Substitutions in a helical minibinder directed at YjjA

The target is YjjA, an uncharacterized protein from Escherichia coli. The site comprises its N-terminal helix, the loop and helix that follow, and a largely helical stretch near the C-terminus.

Target sequence: ASWKDALSSAASELGNQNSTTQEGGWSLASLTNLLSSGNQALSADNMNNAAGILQYCAKQKLASVTDAENIKNQVLEKLGLNSEEQKEDTNYLDGIQGLLKTKDGQQLNLDNIGTTPLAEKVKTKACDLVLKQGLNFIS

Starting binder, 86 residues in three helices: SEAERARAVARFVRYVRRFRRLVRRYRRLRGLSPEDRRILQQFLANIFAMLIRYMRKILQGIPISPEDDEAIENAMDTFEDLIDDQ

Modelled complex:
């Protein structure tokens, strides 16, 4: 059959799933967008926030403390953000508190996801993604 | 091109089939807290929306980029990993 027939059939199959996928808030949509974006979830303009998130992840033990702190320090070094600038940089300070700022301008408070094992796994995945983005940035 | 569109549709068909399998696995889960159910439903809702956007690009003749494919694959991989522990 033509690709048009295949597309129509698949679209119908997809439409049959709609009733299962309802419910949720804006912040959870931001989370799924973050995790689905791979290594491009953060922009270079938000790497100060990413550095703060790495500190949050290390403090919460949601990532290797050694890796998160090392990558954070190298990100801050590449940005030229000295210790005085860090104290005044709102994006960095927000990151320390767990507020992730995505490429699309969305905000996700990692601290609000929850504390169940599933929620902790989601936070760990977010931290791993930020760590990969930091590594890509400094490489 | 017509060949590129046909290949994109083949990928879309595979994505829809995988999505259906993930929905079935989700529906068989038992003992989910209300909070965990909300988290998982949001992931499913996001994947659904991504698949709709993918389909719309095909219909409009907008080329599917490697990033489009990666995003859908990452989203389904992430969801599958989350439910594997449940």
């Amino acid at each position: 059959a033509s690709w048009k027939d295949a597309l129509s059939s698949a679209a119908s199959e997809l439409g049959n799933q709609n009733s299962t996928t309802q419910e949720g808030g804006w912040s959870l949509a931001s989370l799924t967008n973050l995790l689905s974006s791979g290594n491009q979830a953060l922009s270079a303009d938000n790497m100060n926030n990413a550095a703060g998130i790495l500190q949050y992840c290390a403090k919460q033990k949601l990532a290797s403390v050694t890796d998160a702190e090392n990558i954070k320090n190298q990100v801050l070094e590449k940005l030229g953000l000295n210790s005085e600038e860090q104290k005044e940089d709102t994006n960095y300070l927000d990151g320390i508190q767990g507020l992730l700022k995505t490429k699309d301008g969305q905000q996700l408070n990692l601290d609000n996801i929850g504390t169940t094992p599933l929620a902790e796994k989601v936070k760990t995945k977010a931290c791993d993604l930020v760590l990969k983005q930091g590594l890509n940035f400094i490489s | 091109s017509e060949a590129e569109r046909a290949r994109a549709v083949a990928r879309f068909v595979r994505y829809v089939r995988r999505f259906r399998r993930l929905v079935r696995r989700y529906r068989r889960l038992r003992g989910l807290s209300p909070e965990d159910r909300r988290i998982l439903q949001q992931f499913l809702a996001n994947i659904f929306a991504m698949l709709i956007r993918y389909m719309r690009k095909i219909l409009q003749g907008i080329p599917i980029s490697p990033e489009d494919d990666e995003a859908i694959e990452n989203a389904m991989d992430t969801f599958e990993d989350l439910i594997d522990d449940q």

All structures here are computed, and every statement about binding is a prediction drawn from a modeled interface rather than a measurement. Each mutant is compared with the parent, the best design at that point. Residues belong to the binder unless marked as the target's.

For the mutant carrying Leu82→Pro, predicted association is strongly disfavored relative to the parent. Leu82, in helix 3, nestles among target Leu118, Lys121, Val122 and Lys125, whereas the mutant cannot be placed reliably on the target. Proline probably both sacrifices this packing and distorts the helix.

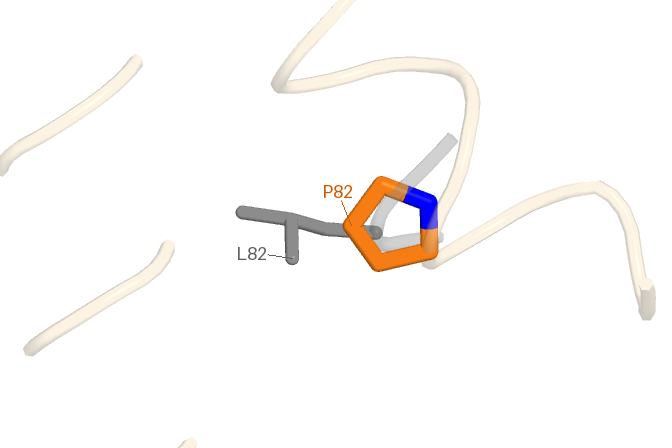
Leu82→Pro, with the old binder overlaid on the new pose; close-ups show old side chains in gray, new ones in orange and target residues in blue, though none is near enough to draw here. In every panel, a dashed line is a polar contact in that particular model; only those that persist from model to model count as bonds in the text.

Incorporating Gln42→Ala, Met55→Ala and Ala75→Gly is predicted to boost affinity, and this mutant becomes the parent. In helix 2, position 42 keeps its contact with target Leu28, while position 55 leaves target Ala11. Position 75 only grazes target Ser36 before and after. Glu35 and Asn46 gain hydrogen bonds to the target backbone, so smaller side chains may permit a closer fit, though no single substitution can be credited.

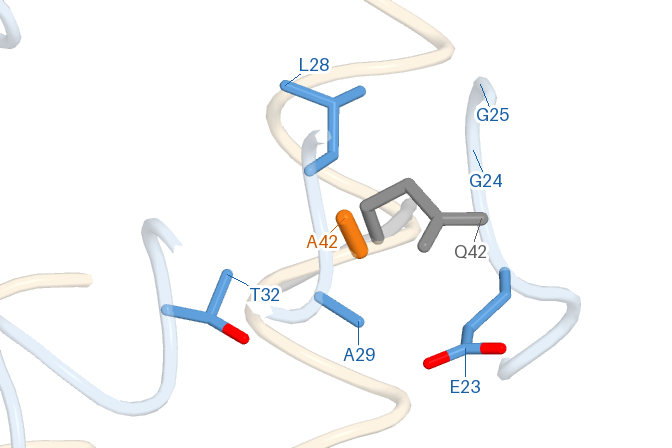
Gln42→Ala beside target Leu28, Ala29 and Thr32.

The Ile39→Tyr mutant is expected to bind far less tightly than the parent. Ile39, in helix 2, rests against target Leu118 and Ala119, and with tyrosine no dependable binding arrangement emerges. The space seems too small for an aromatic ring.

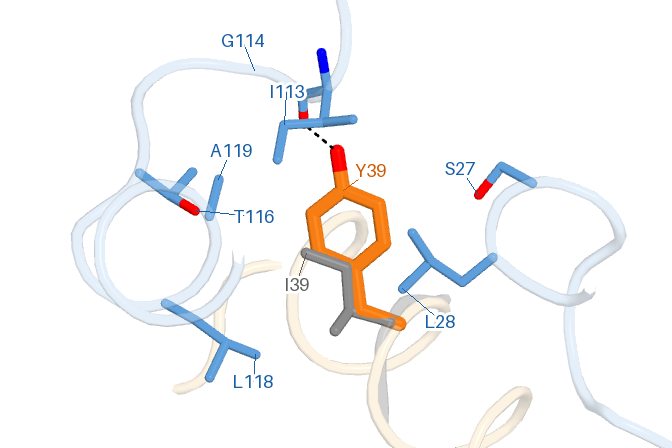
Ile39→Tyr with target Leu28, Ile113, Leu118 and Ala119.

For Phe48→Arg, predicted binding is higher, and the substitution is kept. This helix 2 residue still lies against target Leu14 and Asn18 but leaves target Thr21. Arginine plausibly suits the boundary between a hydrophobic helix face and a polar loop, offering an aliphatic stem and a polar tip.

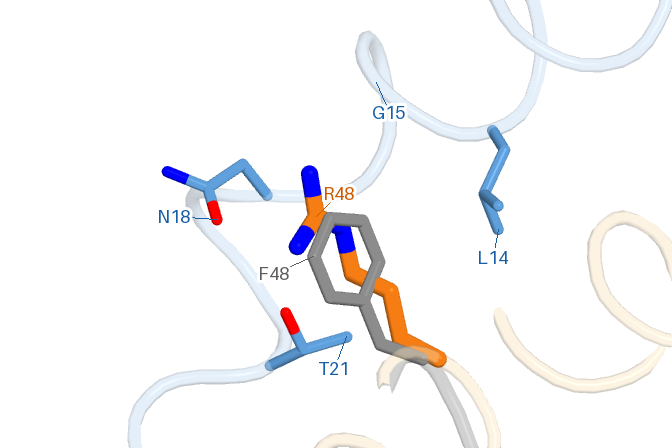
Phe48→Arg with target Leu14, Gly15, Asn18 and Thr21.

With Ala45→Gln and Asp81→Trp, modeled association is on par with the parent, which is retained. Gln45 makes fuller contact with target Gln22. Trp81, in helix 3, gives up salt bridges to target Lys121 and Lys125 but leans on the former and keeps a backbone hydrogen bond to it. Gains and losses may cancel.

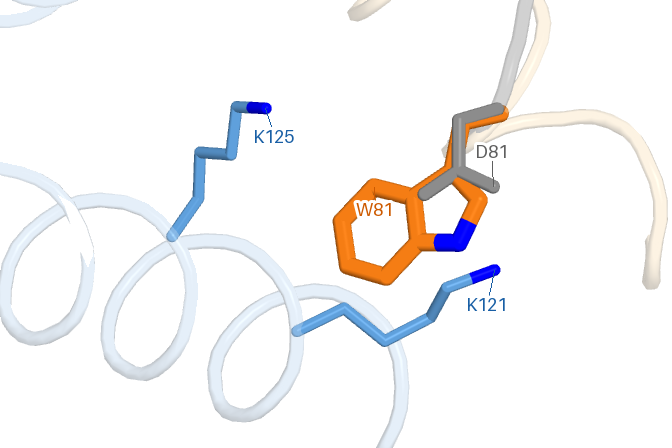
Asp81→Trp beside target Lys121 and Lys125.

Introducing Asp85→Leu is predicted to leave affinity essentially unchanged, and it is not kept. A salt bridge to target Lys121 gives way to packing against the same lysine, suggesting that this charge pair at the end of helix 3 is replaceable.

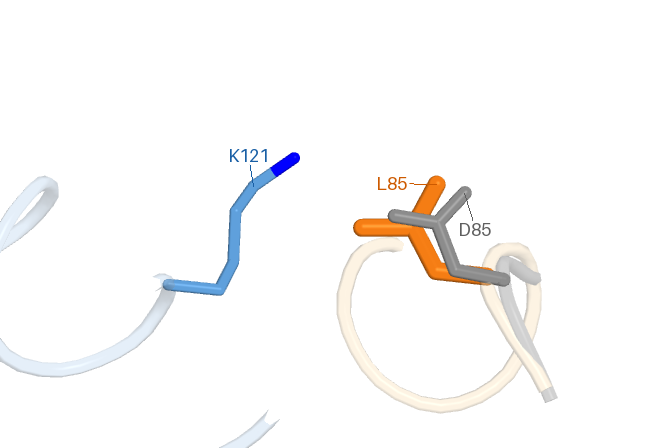
Asp85→Leu beside target Lys121.

The mutant with Ala42→Gln, Arg48→His and Gly75→Ala is expected to bind less tightly than the parent. Gln42 adds hydrogen bonds to target Glu23 and Gly24, and Ala75 meets target Ser36, but His48 no longer reaches target Asn18. The shorter histidine or the added bulk elsewhere may outweigh the new contacts.

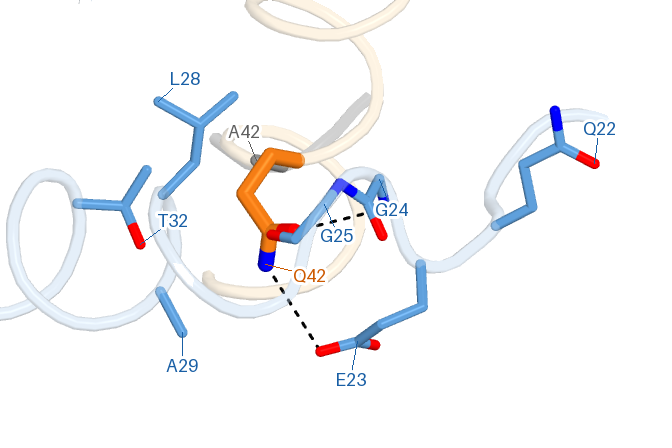
Ala42→Gln with target Glu23, Gly24, Leu28 and Thr32.

For Arg27→Thr with Leu82→Glu, computed binding is much lower. Position 27 loses only marginal contacts. Glu82 forms salt bridges with target Lys121 and Lys125 but abandons target Leu118 and Val122. Placing a charge at this hydrophobic patch is the likelier cause.

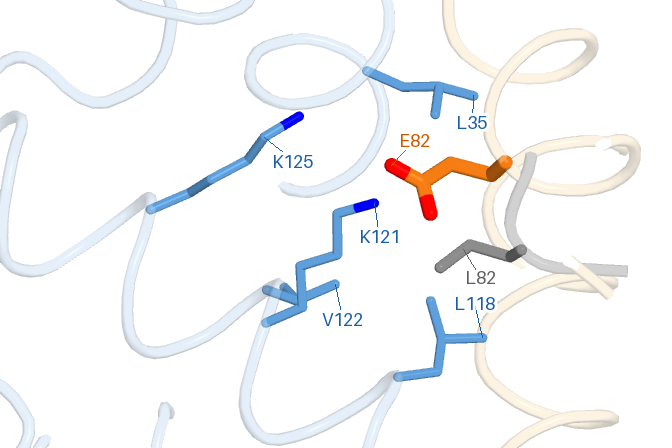
Leu82→Glu among target Leu35, Leu118, Lys121, Val122 and Lys125.

For the mutant carrying Val9→Tyr and Arg20→Asn, predicted association roughly matches the parent, and neither is kept. In helix 1, Tyr9 retains contact with target Trp3 and Leu7 but not target Ala6, while Asn20 loses the salt bridge to target Glu13. Either both are tolerated or the larger ring offsets the loss.

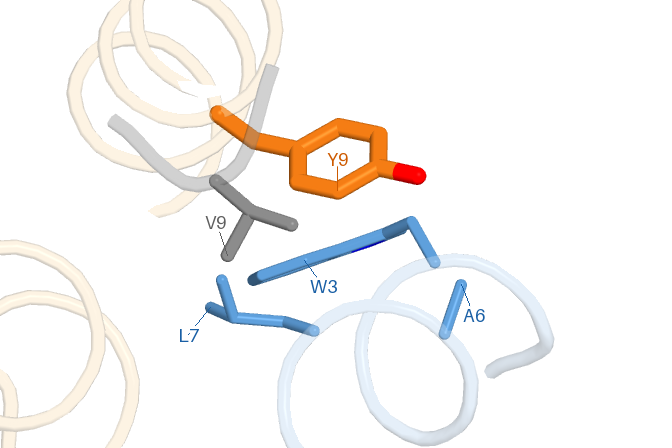
Val9→Tyr with target Trp3, Ala6 and Leu7.

Incorporating Asn74→Glu is not expected to alter affinity appreciably, so the parent stands. Asn74, in helix 3, hydrogen-bonds to the backbone of target Ser36, which glutamate merely brushes. That bond appears dispensable, although new packing elsewhere may compensate.

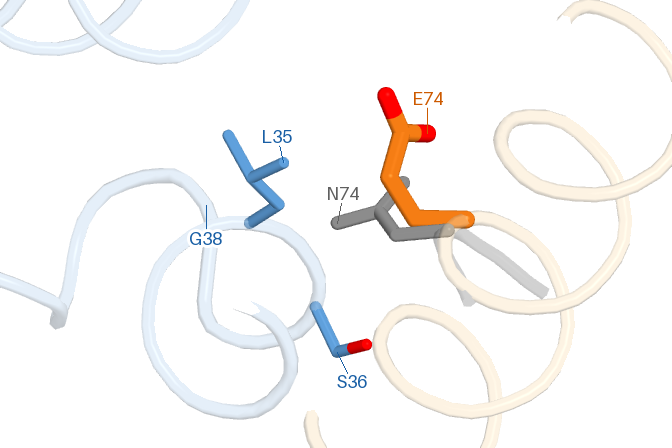
Asn74→Glu near target Leu35, Ser36 and Gly38.

The mutant with Thr78→Asn and Glu80→Gln is predicted to bind more tightly and becomes the parent. Asn78, in helix 3, preserves packing against target Lys125 and adds a hydrogen bond to the backbone of target Leu35. Position 80 has no persistent target contact in either form, so the new bond is the more plausible explanation, though it is not isolated.

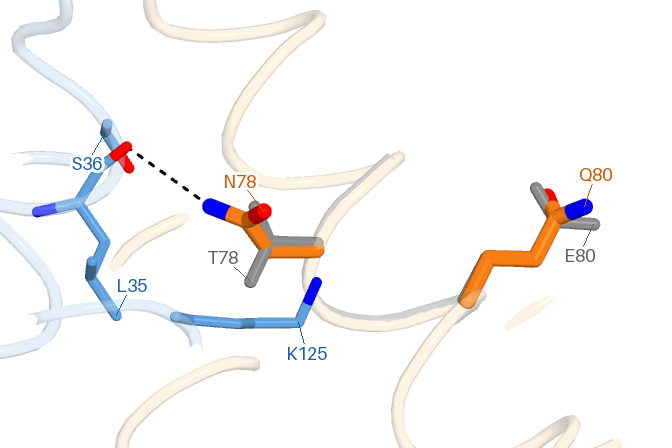
Thr78→Asn and Glu80→Gln with target Leu35, Ser36 and Lys125.

For Gln41→Arg, Arg48→Phe and Gly75→Ala, predicted binding is much lower, despite a new salt bridge from Arg41 to target Glu23. In this parent Arg48 hydrogen-bonds to the backbone of target Gly15, whereas phenylalanine offers only packing. Asn74, next to the restored alanine, also loses its hold on target Ser36. Either loss may contribute.

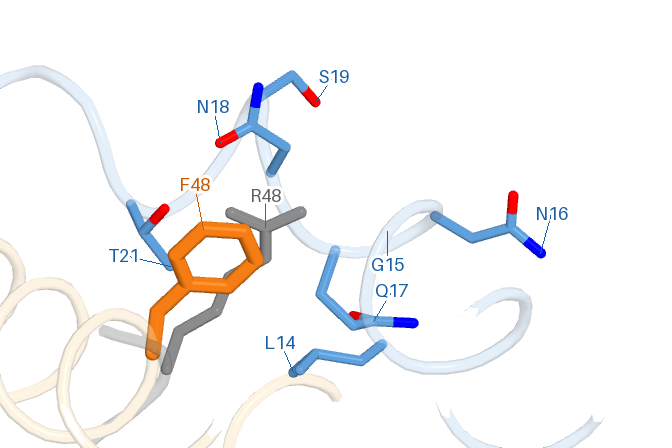
Arg48→Phe with target Leu14, Gly15, Asn18 and Thr21.

With Arg48→Gln and Glu67→Thr, modeled association is comparable to the parent, which stays. Gln48 touches target Leu14 and bonds to its backbone instead of that of target Gly15, while position 67 largely withdraws from target Gln40. A flexible hydrogen-bond donor may thus serve at position 48 without a positive charge.

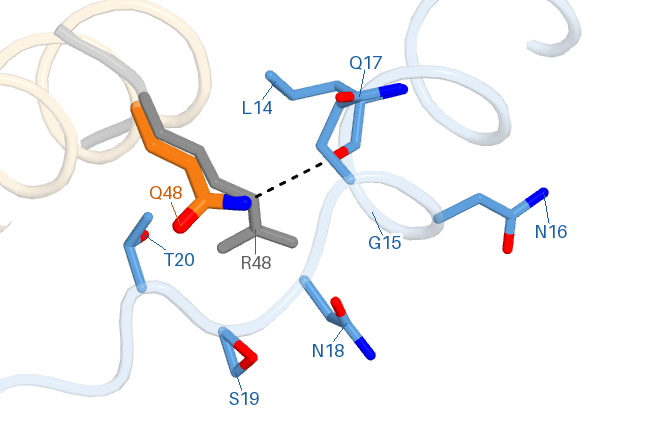
Arg48→Gln beside target Leu14 through Thr20.

Introducing Arg48→Phe and Asn78→Val is predicted to reduce affinity. Phe48 lies against target Leu14, Asn18 and Thr21, and Val78 against target Lys125, but both positions lose their hydrogen bonds to the target backbone. Nonpolar contact seems an inadequate replacement at one or both.

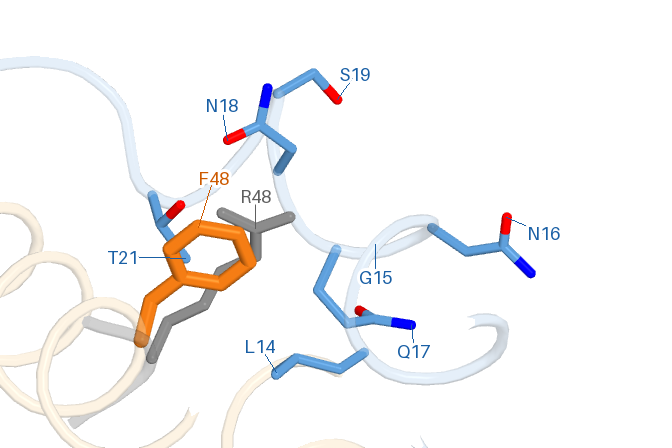
Arg48→Phe alongside target Leu14, Gly15, Asn18 and Thr21.

The mutant with Ala42→Gln and Ala55→Met is expected to bind about as tightly as the parent and is set aside. Gln42 adds contact with target Ala29 and Thr32, and Met55 regains target Ala11. Since undoing these two early substitutions costs little, their companion Gly75 may underlie that earlier gain, although the background has since changed.

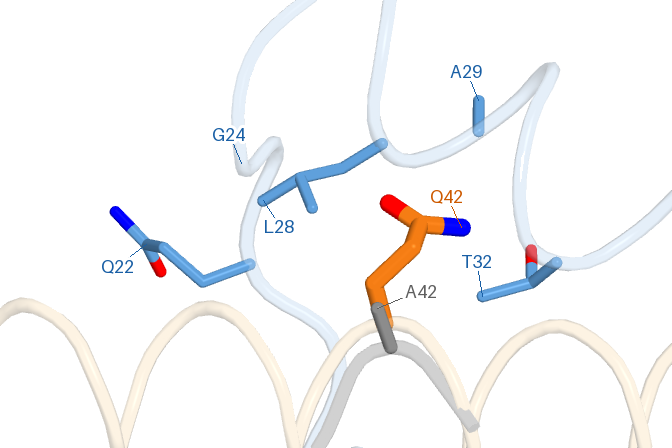
Ala42→Gln with target Leu28, Ala29 and Thr32.

For Ala71→Leu, computed binding is steady, and alanine stays. Leucine extends this helix 3 contact from target Ser36 to target Ser37 as well, but two serines presumably offer little reward for added hydrophobic surface.

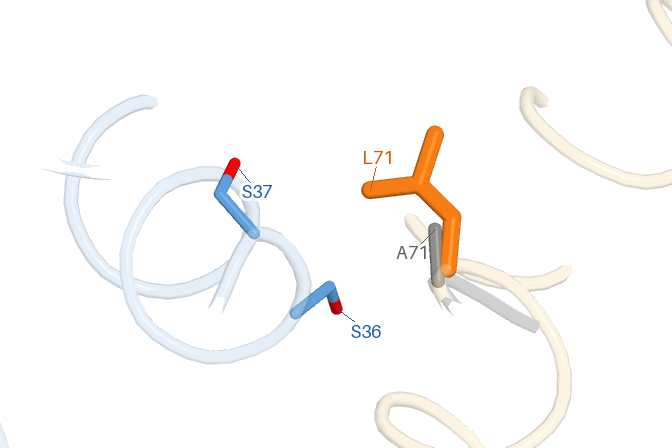
Ala71→Leu beside target Ser36 and Ser37.

For the mutant carrying Phe19→Tyr and Leu44→Ile, predicted association is slightly favored, making it the parent. Either ring at position 19 rests on target Leu14, and position 44 remains without lasting target contact. Asn78 gains a hydrogen bond to target Lys125, but contacts at the substituted positions do not explain the small gain.

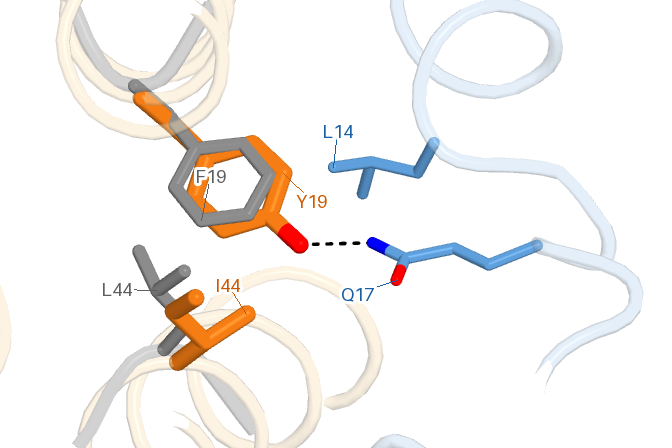
Phe19→Tyr and Leu44→Ile with target Leu14 and Gln17.

Incorporating Asn46→Ser and Asn74→Thr is expected to reduce affinity. Asn46, in helix 2, hydrogen-bonds to target Ser36 and the backbone of target Thr32, whereas serine bonds only to target Asn33. Thr74 loses the bond to the target Ser36 backbone. Because Glu74 shed that bond without evident cost, shortening position 46 is the stronger suspect.

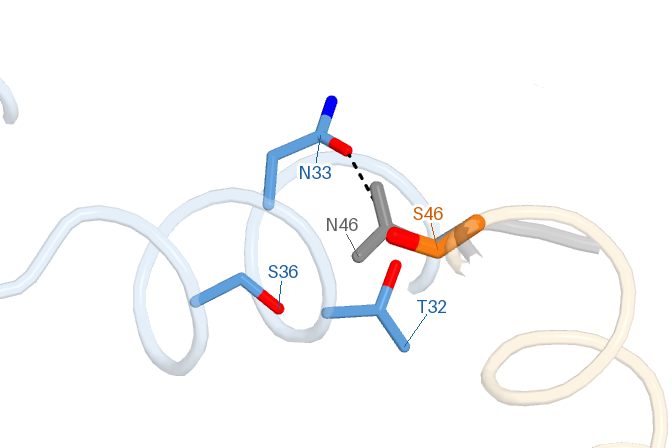
Asn46→Ser with target Thr32, Asn33 and Ser36.

The mutant with Phe12→Ile and Asn78→Ser is predicted to bind less tightly than the parent. Phe12, in helix 1, spans target Leu7, Ala10 and Ala11, of which isoleucine reaches only the leucine. Ser78 loses the hydrogen bonds to target Leu35 and Lys125. Both replacements may be too short, but their effects cannot be separated.

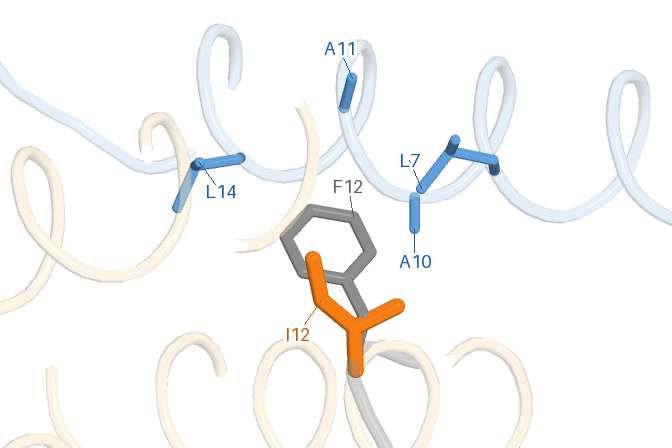
Phe12→Ile with target Leu7, Ala10, Ala11 and Leu14.

The best design carries Phe19→Tyr, Gln42→Ala, Leu44→Ile, Phe48→Arg, Met55→Ala, Ala75→Gly, Thr78→Asn and Glu80→Gln. Its interface is modeled with confidence, and its predicted binding is far better than that of the starting binder.

Final sequence: SEAERARAVARFVRYVRRYRRLVRRYRRLRGLSPEDRRILQAFIANIRAMLIRYARKILQGIPISPEDDEAIENGMDNFQDLIDDQ

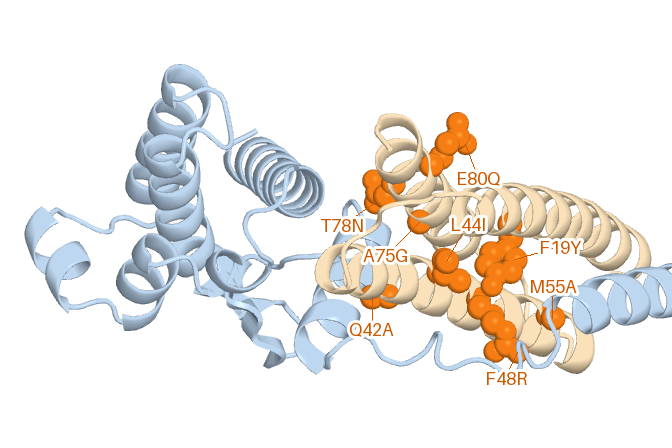
The final complex, with the target in pale blue, the binder in pale orange and side chains that differ from the start as orange spheres.

The predictions favor a binder that covers two hydrophobic patches and offers hydrogen bonds between them. Around target Leu118 and Val122, they favor aliphatic side chains, Ile39 and Leu82. Along the target's N-terminal helix, Val9, Phe12, Val16 and Tyr19 supply the packing. Where the target backbone is accessible, they favor Asn46, Asn78 and a flexible polar residue at position 48, arginine or perhaps glutamine. Glycine may be preferable at position 75.

The predictions argue against a bulky ring at position 39, proline or probably a charge at 82, and phenylalanine at 48. Combined mutants also caution against shortening positions 12, 46 and 78. The salt bridges from positions 20, 81 and 85 each appear replaceable, and additional contacts alone do not ensure better predicted binding.